Mutating an antibody against a nuclear transport factor 2 family protein

The target was a nuclear transport factor 2 family protein from Lapidilactobacillus.

Target sequence: METLTEYFTLSDTACHDQASLQKLLTLFADEAIVTDNRGYVYRGREQVDQFFKNFFTENIKLKHIFEVYKQDNRVEVNWGVVGQKEKSRKIFALTGTDLATLDDRGKIINLRVTTNH

Starting antibody Fv, numbered sequentially along each chain: VH: QVHLVQSGSELKKPGASVKVSCKASGYTDTVNQIKWVRQAPGQGLEWMGWIYTYTDEPAYAQGFTGRFVFSLDTSVDTAFLEISSLKTEDTGIYYCATQEFDPDDLFYNSLNGLDVWGRGTLVTVSS VL: QSVLTQPPSASGTPGQSVNISCSGSSSNIGRDSVYWYQQLPGTAPKLLIYRNNKRPSGVPDRFSGSKSDTSASLAISGLRSEDEADYYCATQGNEPFSELFGGGTKLTVL

Computed backbone of the complex, before any changes:
């Protein structure tokens, strides 16, 4: 399975299934860099893991639709998501684009998240 | 807007303990972390760490992994800093702070800095 | 010693401009956004500048920030006596959701 396809598939279950979360984290290289839609940068194993742990605690009932465009080690994903905020219980819907770079093992080494407003 | 209300000044002897409170009020669902900052007399700001409001999980900066305990009571929207085995060098002002975010946003982790601060709690430790 | 280096003091007269520097490295200011905090005497810090050069609502435009390479600067124009305060630069720390503070600059308005 293509790495970003697996990432988005697991993103629908990671908020309520610990095994899905742990598997999603293994898709990232130890030296991975994740940049969120507001420009915060998470560098390396510890920061990337904490980012996803928080994200899947704060957002529940996630459902993604996505299309993956891969060229060599570069992957672009156009996505839409519906979900619910855990604390406020508000239902949200967003679209966005992820730009990823994979290493020789197929692990994510760079991920940049952009949301549409 | 969220407001952070801290407990009053404390005067303690070495070896005692202190528990500082930080009560959140207003739109508290815009807060996912309470962050703690120390300022010794005449010194700069020192990062202590944070507590995650969703799981009560604390994270401590290096140097604060021993006698310092962050905790949370979600029933009253209050975070606590407890310092045990107080030393005179623990004297200082202890601030709680947070960052407000849009609860409808996908990510809560804005790099907008700490835009909400408590007024600080002076802890004085002297013989 | 603070990883972000600020001059310990700065001074100016009312109506003049002053710059407060913040020197870091490629591993902090060179990679991440810079924030500035103002701490008036006897009060809590207040966010003054975020994302290098943006002002929160309520901060007058005579306060401005800039960043170049591994350094940042806070400029205060039209200096007023009420600007007498400590000023701290900050950036993203190495630990998750942490901040790295500069040592602070005490601004005196003469």

All structures and effects on binding described here were inferred by computation, and none was observed experimentally.

1. The first mutant changed heavy-chain Asp29 to Tyr, Tyr52 to Phe, Asp104 to Ser and Asn109 to Ile. On the target, Asp29 had touched Ser88, Tyr52 had hydrogen-bonded to Glu58 and the Asn54 backbone, and Asp104 had paired with Lys90, while Asn109 made only glancing contact. Predicted affinity fell sharply against the parent sequence, the best design so far, and no reliable pose emerged. Removing a hydroxyl and a salt-bridging charge may have cost polar anchors.

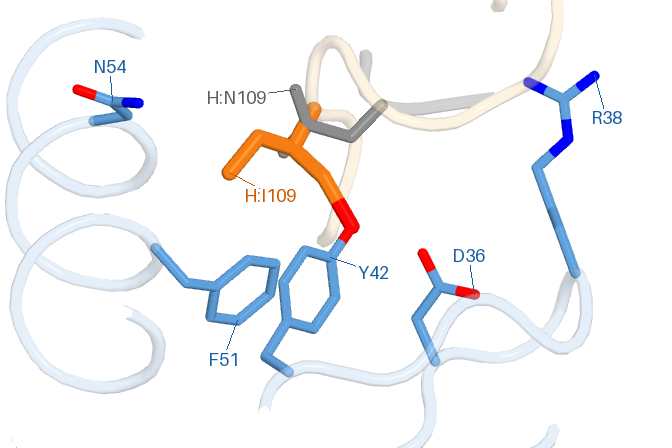
Heavy-chain Asn109 to Ile, with the old side chain gray, the new one orange, and target residues including Arg38, Tyr42 and Phe51 blue. The close-ups each come from a single predicted structure, whose polar contacts are dashed; the description keeps to bonds found in a majority of the models.

2. Heavy-chain Tyr52 to His and Tyr108 to Asp were combined with light-chain Arg31 to Ile and Phe97 to Leu. Tyr52 had gripped target Asn54 and Glu58, and Tyr108 target Arg38 and Lys85. Arg31 had faced the like-charged target Arg43, and Phe97 had covered target Tyr42, Gln50 and Asn54. By the model, this mutant was far less likely to bind. It could not be placed confidently, perhaps because smaller replacements for the aromatics left gaps.

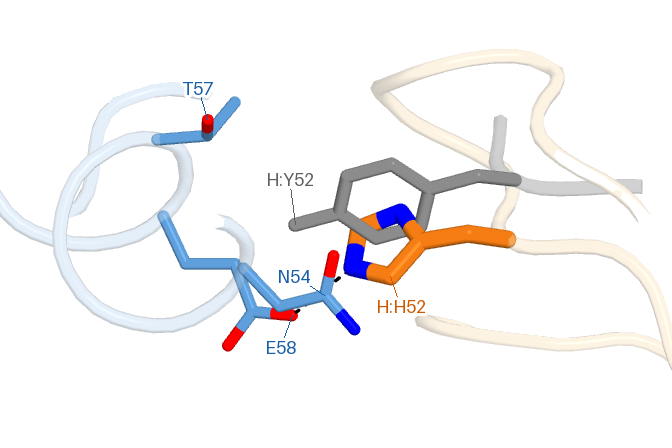
Heavy-chain Tyr52 to His beside target Asn54, Thr57 and Glu58.

3. Heavy-chain Asp105 to Glu, Leu106 to Phe and Asn109 to Met accompanied light-chain Phe97 to Tyr. Asp105 had formed a salt bridge with target Arg38, and Leu106 had nestled against target Phe55, Phe92 and Leu94. Asn109 had grazed the surface, and Phe97 had rested on target Tyr42. Predicted affinity dropped steeply, leaving no dependable pose. Most of these swaps were conservative, but each added bulk that a snug interface might not accommodate.

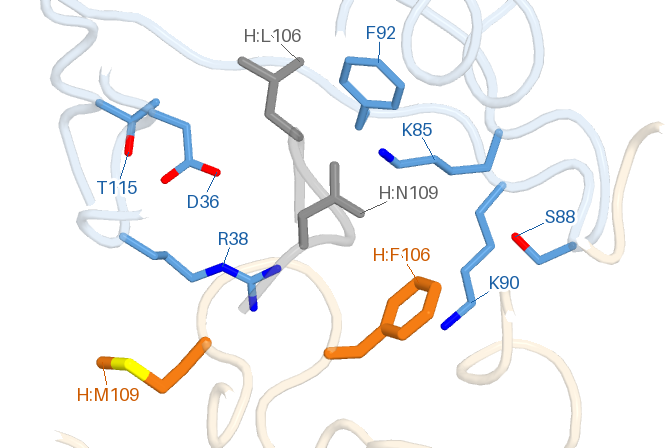
Heavy-chain Leu106 to Phe and Asn109 to Met, overlaid on the parent pose near target Arg38, Lys85 and Phe92.

4. This mutant carried heavy-chain Asp105 to Tyr with light-chain Gln92 to Tyr, Asn94 to Ser and Phe97 to Leu. In that order, the old residues had met target Arg38, Tyr40 and Val41, Gln47, and the surface around Tyr42. The model made binding much less likely and found no convincing arrangement. Tyrosine cannot replace aspartate's charge opposite an arginine, which was one plausible cause.

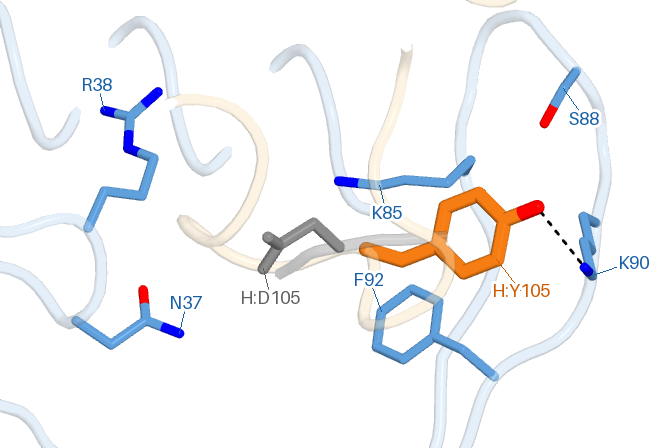
Heavy-chain Asp105 to Tyr near target Arg38, Lys85 and Lys90.

5. Heavy-chain Thr53 to Arg and Pro103 to Leu came with light-chain Arg31 to Gln and Phe97 to Leu. Thr53 had hydrogen-bonded to target Lys87, Pro103 had no lasting contact, Arg31 had leaned on target Arg43, and Phe97 on target Tyr42, Gln50 and Asn54. Predicted affinity fell. Arg53 gained a salt bridge to target Glu86 but sat beside the positive Lys87, Leu103 reached target Lys90, and Leu97 lost contact. Repulsion and lost packing may have outweighed the gains.

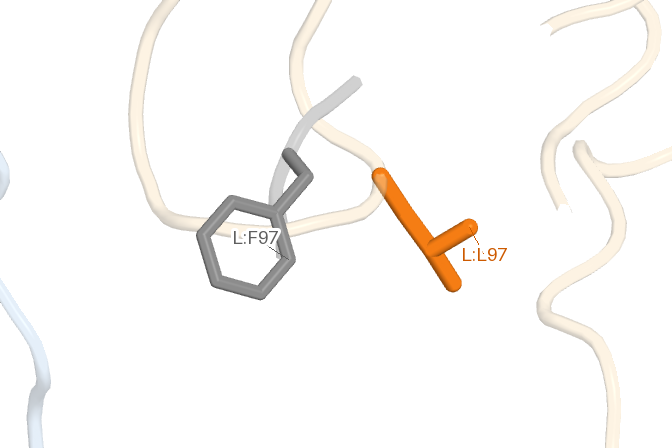
Light-chain Phe97 to Leu, with the parent overlaid on the new pose and no target residue near enough to draw.

6. Heavy-chain Thr53 to Asp, Leu106 to Thr and Ser110 to Gly were joined by light-chain Gly93 to Tyr. The heavy-chain residues had touched, respectively, target Lys87, the hydrophobic patch around Phe92, and Arg38, while Gly93 had brushed target Gln47. A large fall in predicted affinity followed, with no trustworthy pose. Threonine, shorter and more polar than leucine, may have covered that patch poorly.

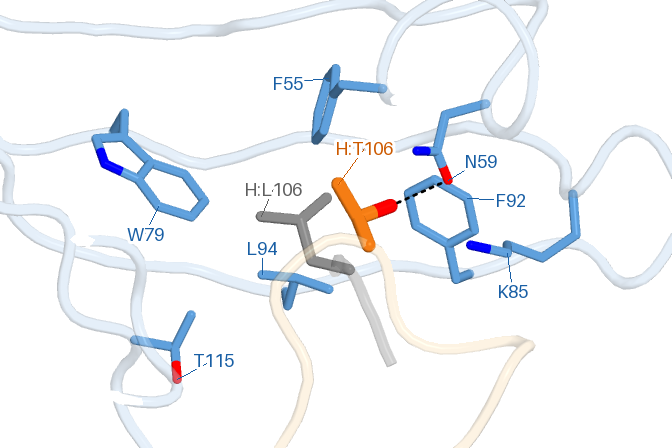
Heavy-chain Leu106 to Thr among target Phe55, Phe92 and Leu94.

7. The mutations here were heavy-chain Asp29 to Trp, Leu106 to Gln, Phe107 to Tyr and Ser110 to Glu. Asp29 and Ser110 had touched target Ser88 and Arg38, while Leu106 and Phe107, in CDR-H3, had together covered target Phe51, Phe55, Phe92, Leu94 and Val113. The mutant was far less likely to bind, by the model, and its placement was uncertain. Burying an amide and a hydroxyl among greasy side chains was probably costly.

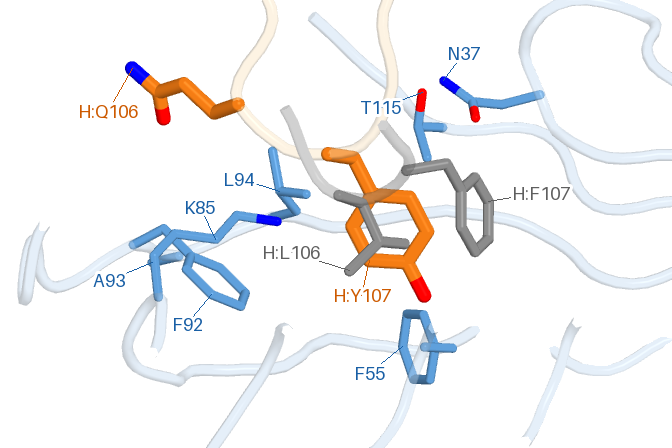
Heavy-chain Phe107 to Tyr and Leu106 to Gln, overlaid on the parent pose near target Phe55, Phe92 and Leu94.

8. Heavy-chain Tyr54 to Asp, Pro58 to Thr and Asp102 to Asn were tried with light-chain Pro96 to Val. Tyr54 had lain across target Thr57, Glu58, Glu86 and Lys87, and Pro96 against target Glu46, Gln47 and Gln50. The others had no stable contacts. Predicted affinity fell a long way, and no credible pose remained. Asp54 would have exchanged a broad ring for a negative charge near glutamates, a likely mismatch.

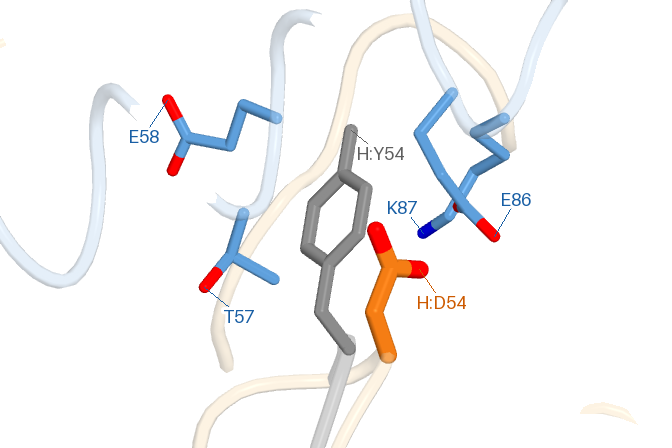
Heavy-chain Tyr54 to Asp, overlaid on the parent pose beside target Thr57, Glu58, Glu86 and Lys87.

9. This mutant changed heavy-chain Tyr108 to Pro, Leu111 to Tyr, Asn112 to Asp and Asp115 to Asn. Tyr108 had touched target Lys85 and bonded through its backbone to Arg38, Leu111 had met target Tyr40, and the others had no steady partner. Predicted affinity rose, and this became the parent sequence. In a shifted pose, Pro108 lay against target Arg38 with a backbone hydrogen bond to Asn37, and Tyr111 stayed on target Tyr40. Proline may have stiffened CDR-H3 and tyrosine improved ring packing, but their contributions could not be separated.

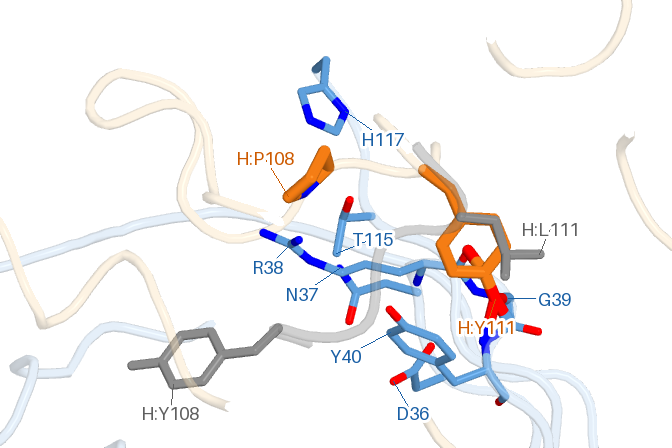
Heavy-chain Tyr108 to Pro and Leu111 to Tyr near target Asn37, Arg38 and Tyr40, with the parent overlaid on the new pose.

10. Heavy-chain Asp56 to Gly and Pro58 to Thr were paired with light-chain Pro96 to Val. Only Pro96 had steadily touched the target, by now at Tyr42 and Gln47. The model rated the mutant more likely to bind, so it became the parent sequence. Val96 kept those contacts and added target Gln50, while heavy-chain Thr53 regained its bond to target Lys87. Fuller packing may have helped. Thr58 and Val96 had also appeared in mutant 8, pointing suspicion there toward heavy-chain Asp54 or Asn102, although the parent differed.

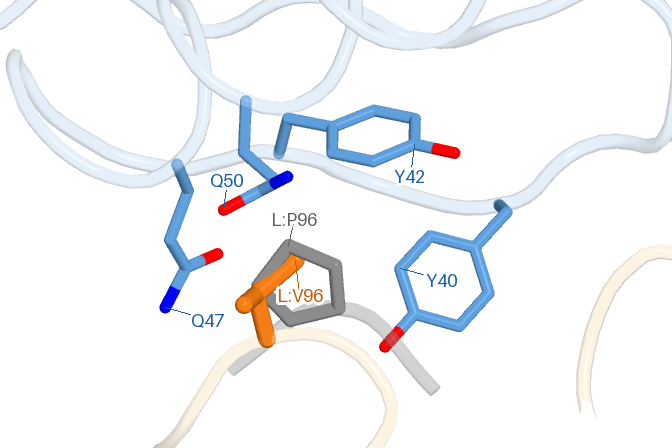
Light-chain Pro96 to Val near target Tyr42, Gln47 and Gln50, with the parent overlaid on the new pose.

11. Heavy-chain Tyr52 to Ile, Phe107 to Tyr and Pro108 to Ala came with light-chain Val96 to Phe. Tyr52 had bonded to target Asn54 and Glu58, Phe107 had pressed on target Asn59, Phe92 and Leu94, Pro108 had bonded to target Asn37, and Val96 had sat by target Gln47. Predicted affinity fell heavily, without a reliable pose. As before, removing the Tyr52 hydroxyl or adding one to Phe107 could have been responsible.

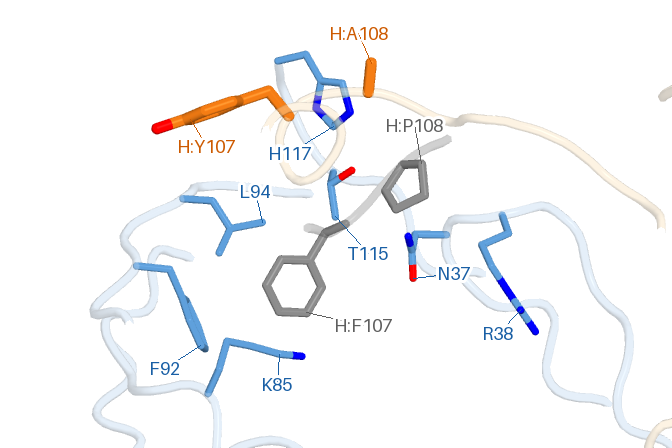
Heavy-chain Phe107 to Tyr and Pro108 to Ala, overlaid on the parent pose near target Asn37, Phe92 and Leu94.

12. Heavy-chain Gln33 to Tyr and Glu57 to Asp were combined with light-chain Asn53 to Asp and Glu95 to Ile. Glu57 had bonded to target Gln50 and Lys53, Glu95 had skimmed target Tyr40 and Gln47, and the others had no persistent contact. Predicted affinity rose, making this the parent sequence. Tyr33 and the unchanged heavy-chain Ser110 now hydrogen-bonded to target Asn54, while the other new residues made no steady contact. Tyrosine's longer reach may have helped offset the lost Glu57 bonds, though it was never tested alone.

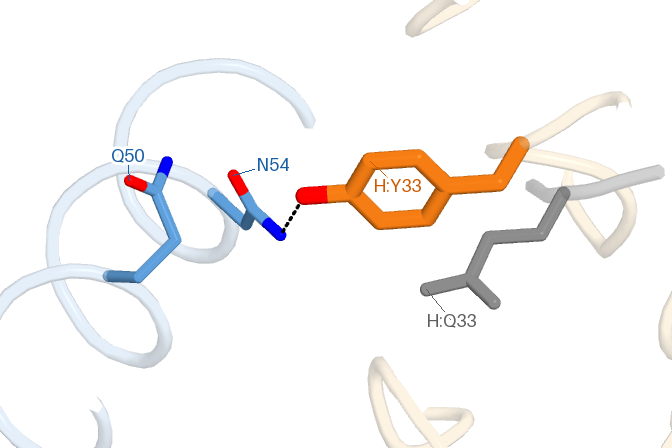
Heavy-chain Gln33 to Tyr beside target Gln50 and Asn54.

13. This mutant joined heavy-chain Tyr54 to Phe and Thr55 to Ile with light-chain Arg51 to Phe and Phe97 to Gly. Tyr54 had spanned target Thr57, Glu58, Glu86 and Lys87, with Thr55 grazing Thr57. Arg51 had bonded to the target Arg38 backbone, and Phe97 had covered target Tyr42 and Gln50. Binding became much less likely, by the model. Phe54 and Ile55 kept the old contacts, but the new light-chain Phe51 lost the hydrogen bond and Gly97 lost contact, suggesting the damage lay in the light chain.

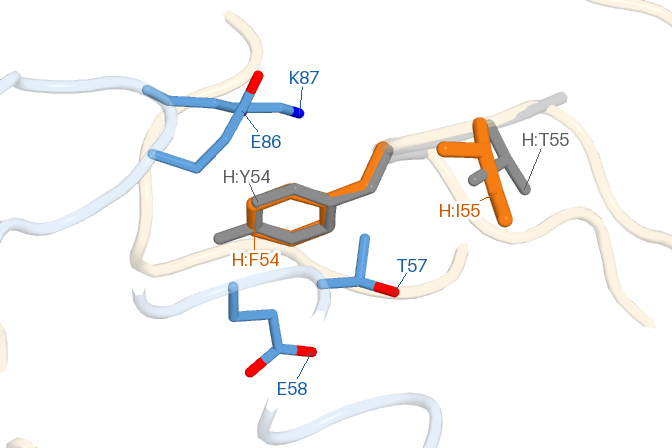
Heavy-chain Tyr54 to Phe and Thr55 to Ile near target Thr57, Glu58, Glu86 and Lys87.

14. Heavy-chain Tyr54 to Gln and Asp105 to Trp accompanied light-chain Arg51 to Lys and Phe97 to Asn. Tyr54 had reached target Glu86 and Lys87, Asp105 and Arg51 had both bonded to target Arg38, and Phe97 had rested on target Tyr42 and Gln50. Predicted affinity dropped greatly. Gln54 retained only target Thr57 and Glu58, Trp105 and Lys51 lost the bonds to target Arg38, and Asn97 made no lasting contact. Keeping a positive charge at light-chain 51 was apparently insufficient to preserve its bond.

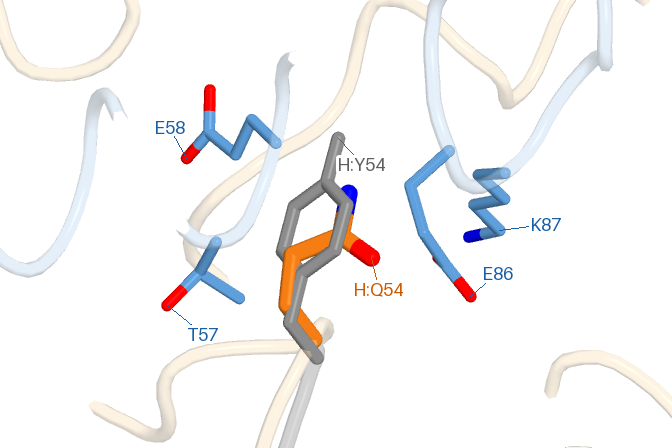
Heavy-chain Tyr54 to Gln beside target Thr57, Glu58, Glu86 and Lys87.

15. Heavy-chain Asp29 to Ser and Ser110 to Tyr came with light-chain Gln92 to Tyr. Asp29 had hydrogen-bonded to target Ser88, Ser110 to target Tyr42 and Asn54, and Gln92 had touched target Gln47. The mutant was less likely to bind, by the model. Ser29 merely leaned on target Lys87, Tyr92 lost contact, and Tyr110 bonded to target Glu58, which heavy-chain Asn32 released. The larger ring may have disrupted an existing polar network.

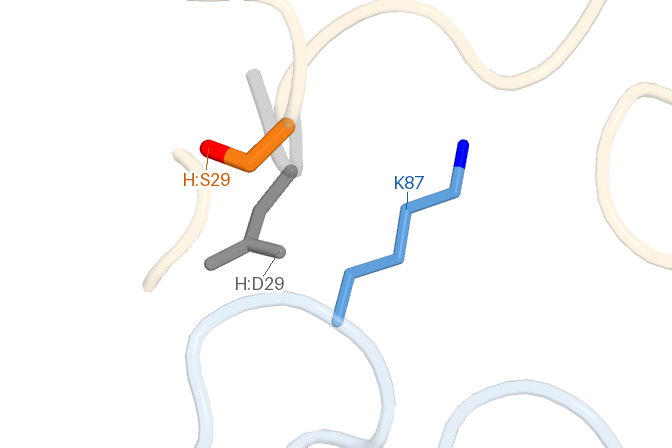
Heavy-chain Asp29 to Ser near target Lys87, with the parent overlaid on the new pose.

16. Heavy-chain Tyr33 to Glu and Tyr111 to Arg were tried with light-chain Arg31 to Asn and Gln92 to Tyr. The old residues had contacted target Asn54, Tyr40, Arg43 and Gln47, respectively. Predicted affinity fell sharply, and the model settled on no pose. Flexible charged side chains may have been poor substitutes for the tyrosine rings.

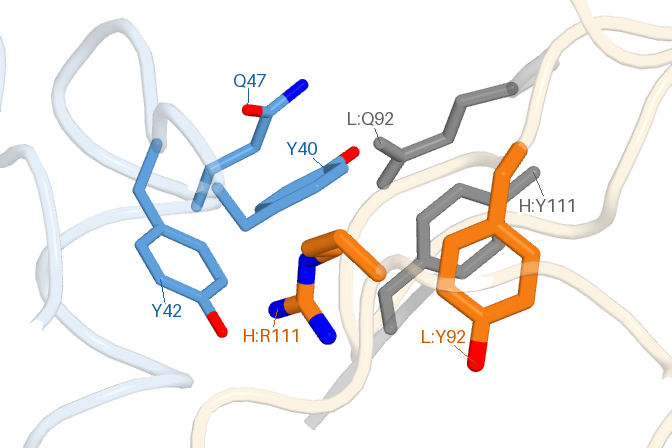
Heavy-chain Tyr111 to Arg and light-chain Gln92 to Tyr, overlaid on the parent pose near target Tyr40, Tyr42 and Gln47.

The best design was mutant 12, which also carried the mutations from 9 and 10. Its predicted affinity was far above the starting antibody's, with a confidently modelled interface.

Final sequence: VH: QVHLVQSGSELKKPGASVKVSCKASGYTDTVNYIKWVRQAPGQGLEWMGWIYTYTGDTAYAQGFTGRFVFSLDTSVDTAFLEISSLKTEDTGIYYCATQEFDPDDLFPNSYDGLNVWGRGTLVTVSS VL: QSVLTQPPSASGTPGQSVNISCSGSSSNIGRDSVYWYQQLPGTAPKLLIYRNDKRPSGVPDRFSGSKSDTSASLAISGLRSEDEADYYCATQGNIVFSELFGGGTKLTVL

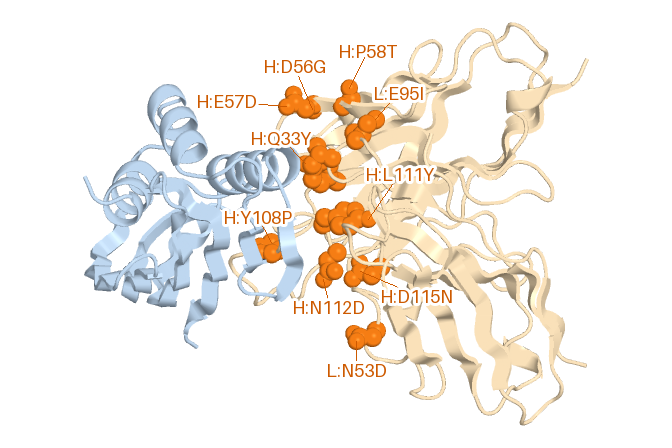
The final complex, with the target pale blue, the antibody pale orange and the changed side chains as orange spheres.

Because mutations always came in groups, lessons about single positions remain inferences. The predictions favored nonpolar heavy-chain Leu106 and Phe107 on the target's Phe55, Phe92 and Leu94 patch. They favored rings at heavy-chain 54, across target Glu58 and Lys87, at heavy-chain 111, on target Tyr40, and at light-chain 97, on target Tyr42 and Gln50, with a compact light-chain Val96 alongside.

Among polar contacts, they favored heavy-chain Asp105 and light-chain Arg51 holding target Arg38, next to a rigid heavy-chain Pro108. On the heavy chain, they also favored Tyr52 bonding to target Glu58, Tyr33 and a small Ser110 bonding to target Asn54, and Thr53 and Asp29 bonding to target Lys87 and Ser88. They disfavored mutants that put polar groups or extra bulk into the hydrophobic patch, introduced like charges beside target Glu58 or Lys87, replaced light-chain Phe97, or gave up the bonds to target Arg38.